# Side-chain replacements in a minibinder designed against TsaE

The target is TsaE, a bacterial tRNA threonylcarbamoyladenosine biosynthesis protein, here from the Terrabacteria group.

Target sequence: MQLTTETEEETKTLAEGLAVALEAGDIISLTGDLGAGKTRFVQGLADGLGIKKPVTSPTFTIIKQYDDGRLPLYHFDVYRLNGPSDLRALGYEEYFFGDGITVIEWGDKINDLLPPDHLTIEFHRTTESVNRRTLVFTSRGQRSEQLKKVLEHE

Starting 90-residue minibinder: MTLFQRIIRELGDLLRRTRRQAVKQAKKFKTLEEVLKFLQRVVGRMLGVPAEIAERFIEMARREFSLEELKEVMKTGDVSKLMEKAKEAS

This is the structural model for those sequences.
């Protein structure tokens, strides 16, 4: 499935809509180049969850947790990891096992560690428009397919 | 090793790797159905067990175990009693 957004605000609004359907244990992997809209999407999810704190990518801390919304949000940025062992040292499965939502920027760097059932969103830029983004959604299981279908009806 | 025995072994390994969160989750559950719903999520989504098989596994656990027994499994990662029941059911 593929969707196009013309502005950063559209990207946030799309994510805000998805957040309504999120349940404990949902895993979302975000891929795409720097500046492609991944962090804007996470900000939209946080808005939809009712999180009031500013949301920024945890590029240096790897994991940041937000607890002031409807569900805990576990925000990962794995850009700086050298390999899967760095993430294992942080006890990453504790977050997947927990009662919140996990969103992983640069998630393609750790595909082998992701639970079988997750949603992948690829962010693509175009040379035709500075702000246009193409989002490609791939479901990896029954739950992620349900999430993908929520976006199809918007 | 039977299918349920493989599920139980992998569940035990996962519970021990995620002990802090497993203990936290176990403490908050007040009903058998809450524990079973959580275990069904874990078996299905984290261990990748097909939905029909996960449902059958959970039905066995519902029939054979109390809330407190399942909470103890979560807190300790000791799946020996689950393994015994899976061998009897197979």
């Amino acid at each position: 499935m593929q969707l196009t957004t013309e502005t950063e605000e559209e990207t946030k609004t799309l994510a805000e809509g998805l957040a309504v359907a999120l349940e404990a244990g949902d895993i979302i992997s975000l891929t795409g180049d720097l500046g492609a809209g991944k962090t804007r999407f996470v900000q939209g999810l946080a808005d939809g969850l009712g999180i009031k704190k500013p949301v920024t990518s945890p590029t240096f801390t790897i994991i940041k947790q937000y607890d002031d919304g409807r569900l805990p949000l576990y925000h990962f940025d794995v850009y700086r990891l050298n390999g899967p062992s760095d993430l294992r040292a942080l006890g990453y499965e504790e977050y997947f096992f927990g009662d919140g939502i996990t969103v992983i920027e640069w998630g393609d760097k750790i595909n082998d560690l992701l639970p079988p059932d997750h949603l992948t969103i690829e962010f693509h830029r175009t040379t035709e428009s500075v702000n246009r983004r193409t989002l490609v959604f791939t479901s990896r299981g029954q739950r992620s397919e349900q999430l993908k279908k929520v976006l199809e009806h918007e | 090793m039977t299918l349920f025995q493989r599920i139980i072994r992998e569940l035990g390994d996962l519970l021990r790797r995620t002990r802090r969160q497993a203990v936290k989750q176990a403490k908050k559950f007040k009903t058998l159905e809450e524990v079973l719903k959580f275990l069904q999520r874990v078996v299905g989504r984290m261990l990748g067990v097909p939905a029909e098989i996960a449902e059958r596994f959970i039905e066995m656990a519902r029939r054979e175990f109390s809330l407190e027994e399942l909470k103890e499994v979560m807190k300790t990662g000791d799946v020996s009693k689950l393994m015994e029941k899976a061998k009897e059911a197979s």

The site on the target comprises helical residues E93, E94, F96, F97, Q142 and R143, together with loop residues E23–D26, G98, D99 and P115–D117. All structures and binding effects are model predictions, and experiments might show otherwise.

Each variant is made from the working design, the best so far, and compared with it. Replacements always refer to the binder.

## Helices 2 and 3 and the loop at position 18

Predicted binding with A22L and F38L worsens. Binder A22 in helix 2 and F38 in helix 3 both rest against target F97, and with leucine at both positions the complex cannot be placed reliably. One side chain grows while the other loses its ring, and their effects cannot be separated here.

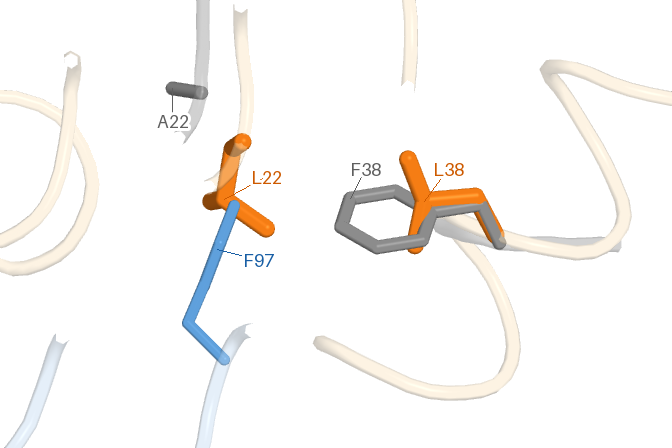
A22L and F38L beside target F97, overlaid on the earlier design's pose, with old side chains gray, new ones orange and target residues blue. These views use one predicted model apiece and draw its polar contacts as dashes; the text goes by what most predictions agree on, which may be fewer bonds.

Relative to the working design, A22N makes the predicted interaction weaker. The alanine methyl group touches target F97, whereas the asparagine variant has no dependable binding geometry. A larger, polar side chain probably fits poorly against the ring.

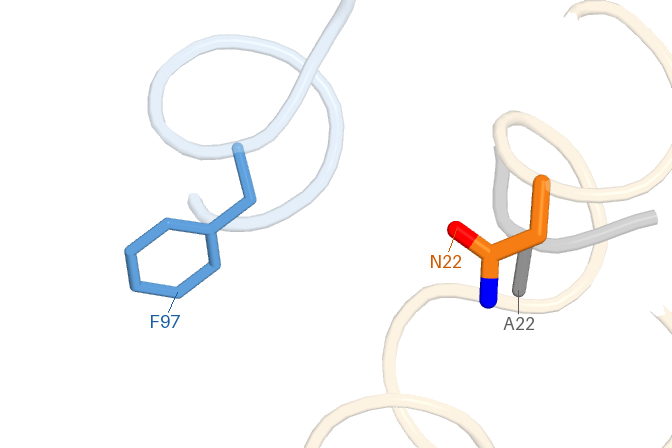
A22N with target F97.

Binding is next evaluated for R19P with Q21E, both in helix 2, which together help in the prediction. Proline, like the arginine before it, only grazes target E94, and may stabilize the start of the helix. Binder E21 retains the glutamine's backbone hydrogen bond to target E94 and its packing on E94, F97 and G98, although its charge lies near those of E94 and D99. New salt bridges join binder R20 to target E94 and binder R45 to target E23. Neither replacement can be credited alone, and the pair enters the working design.

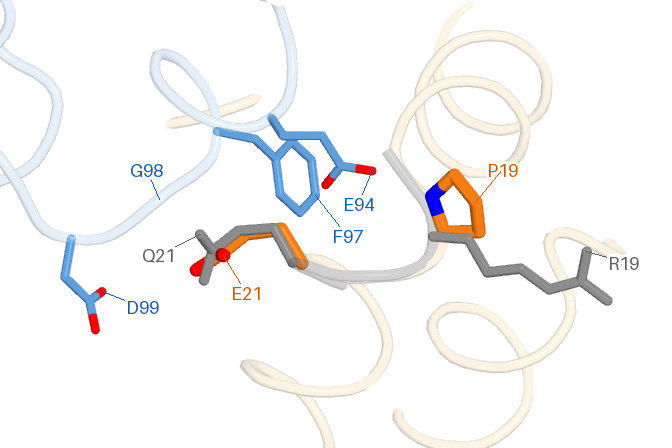
Q21E and R19P with target E94, F97, G98 and D99.

In the model, R41K seems to disfavor complex formation. From helix 3, arginine lies against target A24 and G25 and hydrogen-bonds to the backbone of F97 and G98. Lysine makes only a hydrogen bond to the A24 backbone, and binder R45 loses its own bond there. The broad guanidinium group apparently spans these segments in a way that an amine cannot.

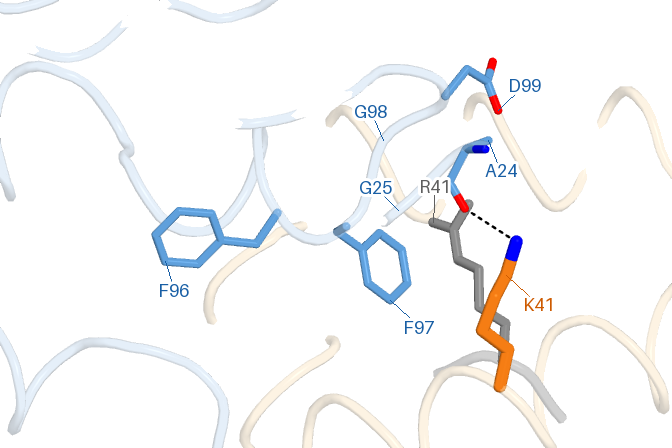
R41K with target A24, G25 and F96–D99.

The calculations indicate that R20Q, in helix 2, disfavors complex formation. Glutamine preserves the backbone hydrogen bond to target E94 but gives up the arginine's packing and salt bridge with that residue. A positive charge probably suits this acidic edge better than a neutral amide.

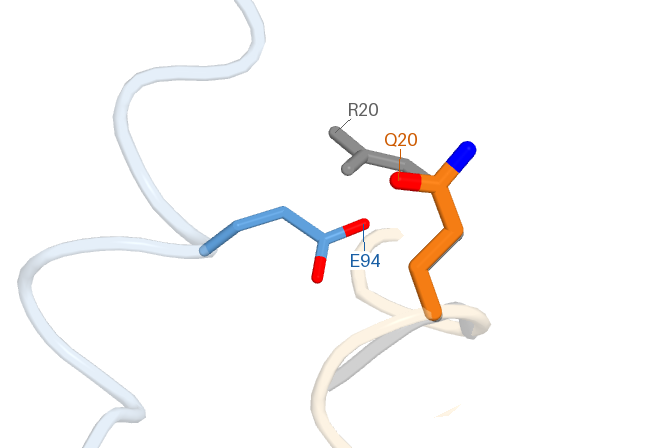
R20Q with target E94.

Binding with T18Y is predicted to worsen. Threonine, in the loop before helix 2, fits against target E93, E94 and F97. Tyrosine reaches target G91 and hydrogen-bonds to E93, but it leaves F97, and binder R20 and E21 both lose their backbone hydrogen bonds to E94. The bulky ring appears to displace the start of helix 2.

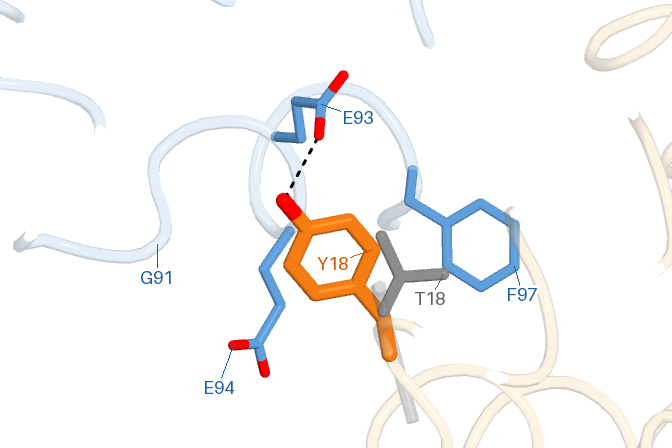
T18Y with target G91, E93, E94 and F97.

## Contacts with the target's loops and F97

Against the working design, A22I with R45Y makes the computed interaction much weaker. Besides the contact of binder A22 with target F97, this variant alters R45 in helix 3, which forms salt bridges with target E23 and D26, hydrogen-bonds to the A24 backbone and lies against D117 and R143. Tyrosine cannot supply those salt bridges, but with both positions changed and no trustworthy pose, the cause remains open.

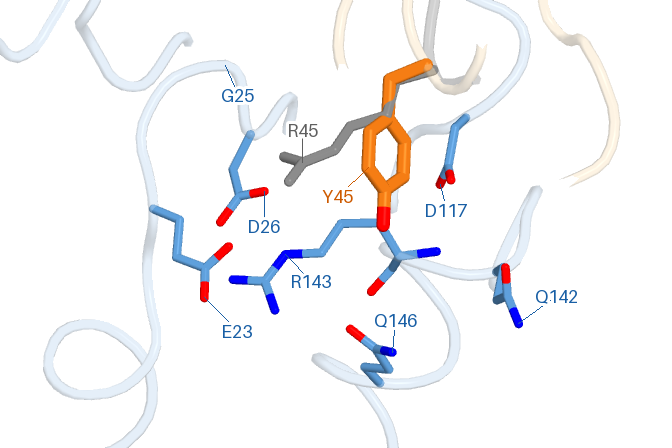
R45Y overlaid on the earlier design's pose, with target residues including E23, D26, D117 and R143.

Evaluated together, R41Y and V42L hurt predicted binding severely. These helix 3 neighbors normally provide hydrogen bonds to the target backbone at F97 and G98 (R41) and packing on F97 (V42). The variant yields no reliable arrangement of the complex. Loss of the guanidinium, crowding by leucine, or both could be responsible.

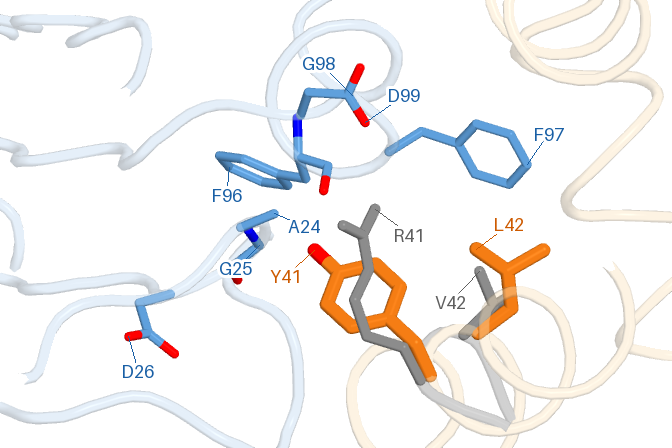
R41Y and V42L overlaid on the earlier design's pose, with target A24–D26 and F96–D99.

G48D, in the loop after helix 3, seems to disfavor the modelled complex. Aspartate packs against target P116, which glycine hardly reaches, but the salt bridge between binder R45 and target E23 disappears. The loop may need glycine's flexibility, or the added carboxylate may be unwelcome on this acidic surface.

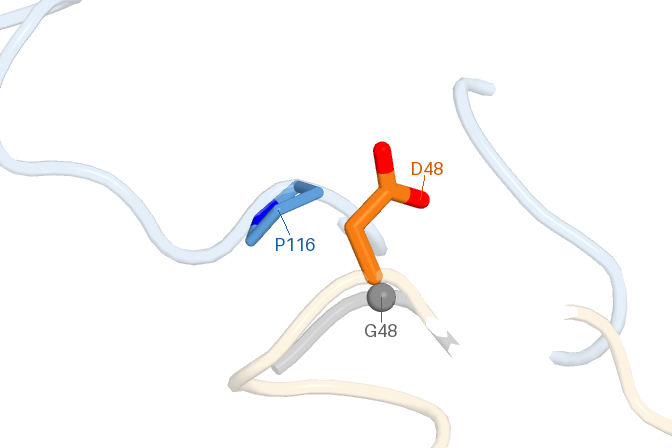
G48D with target P116.

According to the calculations, E21Q with R41K disfavors complex formation. Binder Q21 removes the like-charge pairings with target E94 and D99 and keeps the backbone hydrogen bond, but no longer packs on E94. Lysine again bonds only to the target A24 backbone. Binder K24 replaces K28 as the partner of target D99, and binder M46 reaches target P115, while the R20 salt bridge and the R45 bond to A24 are lost. Because R41K is unfavorable alone, this says little about glutamine at position 21.

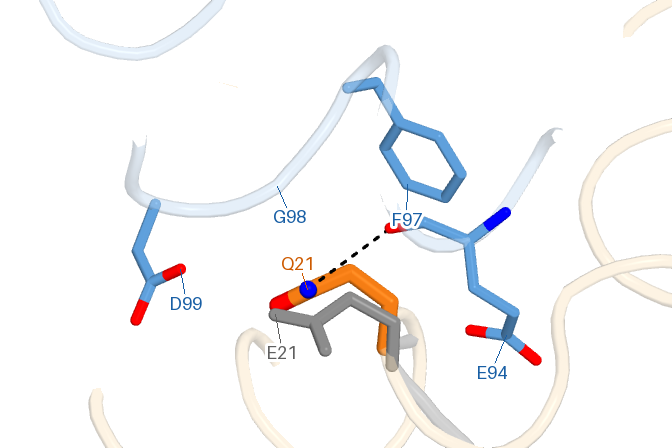
E21Q with target E94, F97, G98 and D99.

## The pocket around target F97

Predicted binding with A22I alone worsens sharply. The close contact of alanine with target F97 gives way to an unresolved pose. Since polar asparagine and nonpolar isoleucine are both unfavorable, size is the likely constraint. This replacement could also account for the earlier A22I and R45Y result, leaving the effect of R45Y unknown.

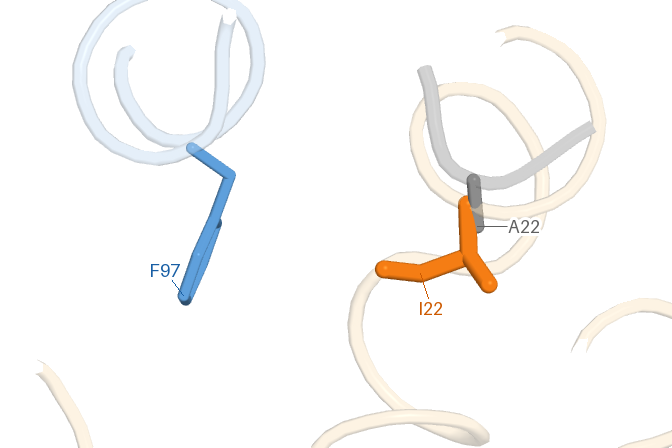
A22I with target F97.

Compared with the working design, F38V makes the modelled interaction far weaker. Phenylalanine extends from helix 3 to target F97, and with valine the binder finds no well-defined position. The short, branched side chain probably leaves a gap in the pocket wall.

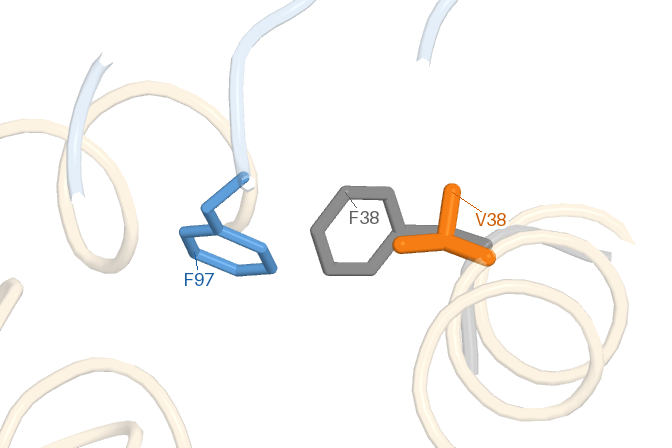
F38V with target F97.

When evaluated as a pair, E21L and F38S hurt computed binding greatly. Binder E21 lies along target E94, F97 and G98, and F38 contacts F97, but no credible pose emerges to show what the new residues do. Serine, like valine, may be too short, although a contribution from leucine cannot be excluded.

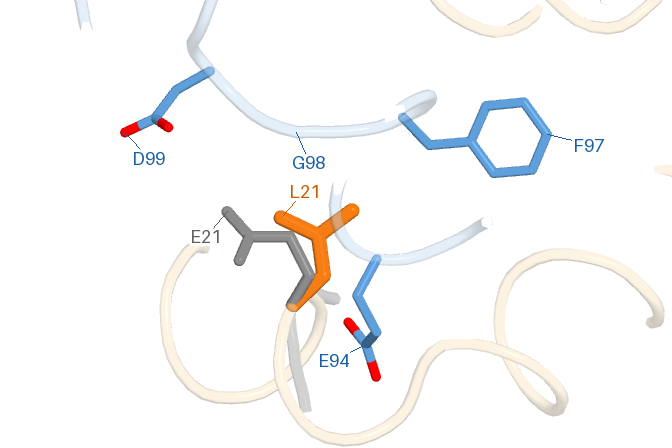
E21L with target E94, F97, G98 and D99.

F38K seems to favor the predicted complex strongly. Lysine still packs on target F97, and it adds a hydrogen bond to the F97 backbone and a salt bridge with D99. Binder Q25 and M74 now also touch F97, binder R41 pairs with D99, and binder E21 is no longer close to that charge. The salt bridge from binder R20 to target E94 is lost. Lysine apparently offers the reach that valine and serine lack, with a charged tip suited to the acidic rim. F38K is carried forward.

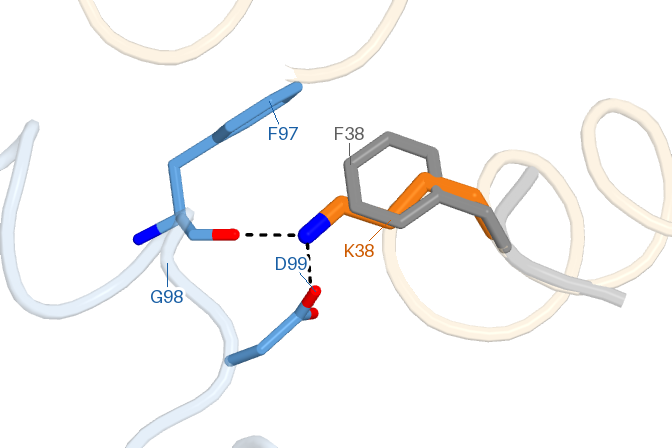
F38K with target F97, G98 and D99.

The calculations indicate that E21M with V42I strongly disfavors complex formation. In the working design, binder E21 covers target F97 and G98 and makes a backbone hydrogen bond to E94, while V42 meets F97 from helix 3. The variant's pose is too uncertain to interpret, so neither replacement can be singled out.

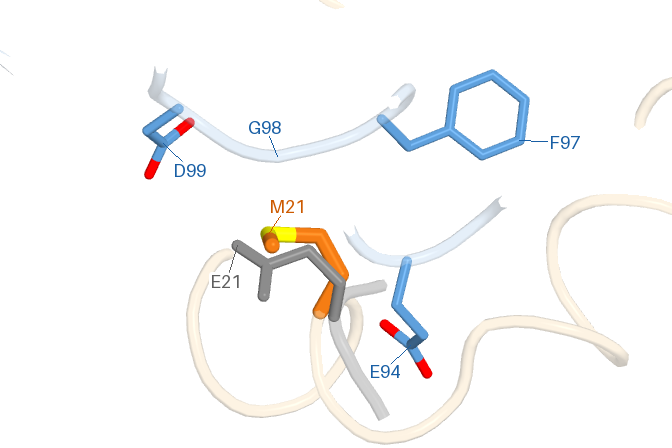
E21M with target E94, F97, G98 and D99.

Binding with V42M is expected to worsen markedly. Methionine packs on target F97 as valine does, but binder R41 loses its hydrogen bonds to the F97 and G98 backbone, and binder M46 leaves F97 and touches P115. Binder Q25 gains a bond to the F97 backbone, while E21 again approaches the like charge of target D99. The longer side chain probably pushes its neighbors out of position, consistent with both paired variants that enlarge residue 42.

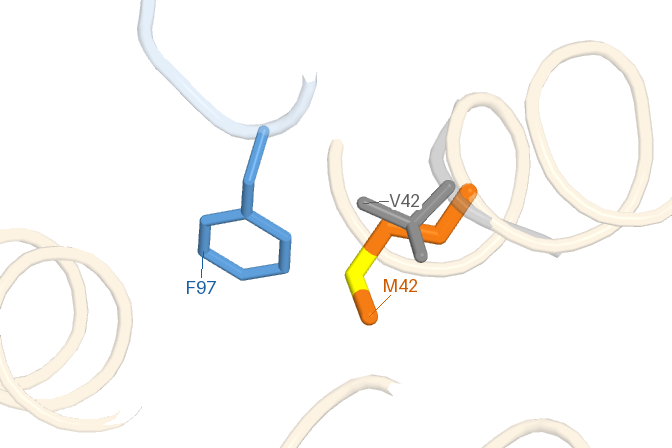
V42M with target F97.

Relative to the working design, T18V makes the predicted interaction stronger. Valine packs on the same target residues as threonine, E93, E94 and F97, and binder L14 loses contact with F97. The contacts do not explain the gain, though exchanging a hydroxyl for a methyl group may suit the nearby ring without adding bulk. T18V is retained.

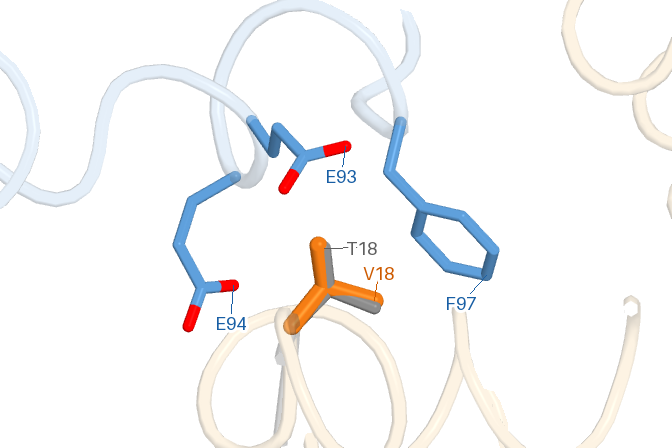
T18V with target E93, E94 and F97.

## The resulting interface

The best design overall carries T18V, R19P, Q21E and F38K. It is predicted to bind far better than the starting design, with a confidently modelled interface.

Final sequence: MTLFQRIIRELGDLLRRVPREAVKQAKKFKTLEEVLKKLQRVVGRMLGVPAEIAERFIEMARREFSLEELKEVMKTGDVSKLMEKAKEAS

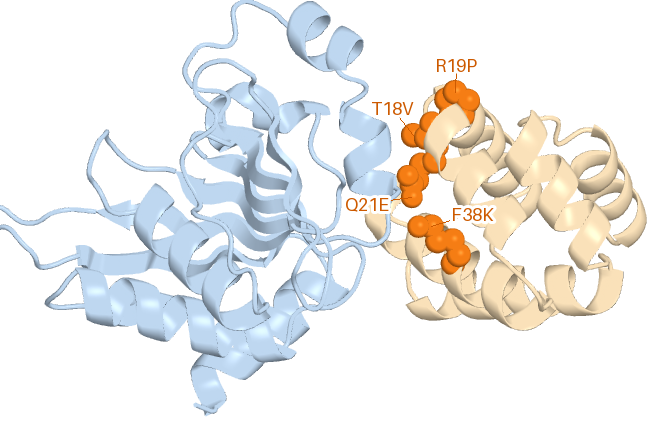
The final complex, with the target pale blue, the binder pale orange and side chains that differ from the start as orange spheres.

The predictions favor a close-fitting pocket around target F97, formed by binder L15, V18, E21, A22, Q25, K38, V42, M46 and M74. They prefer a compact nonpolar residue at position 18, alanine at 22 and valine at 42. Position 38 needs reach, and lysine does best among the residues tried, touching both F97 and D99.

Around this pocket, the predictions favor positive side chains facing the target's carboxylates and exposed backbone. Binder R41 links the target's A24–G25 and F97–D99 segments, R20 lies against E94, and R17 pairs with E93. Binder R45 engages target E23 and D26, although it is never replaced alone. P19 and E21 are supported only as a pair.

The changes to avoid, on these predictions, are added bulk at binder positions 18, 22 and 42, short side chains at 38, lysine at 41, glutamine at 20 and aspartate at 48.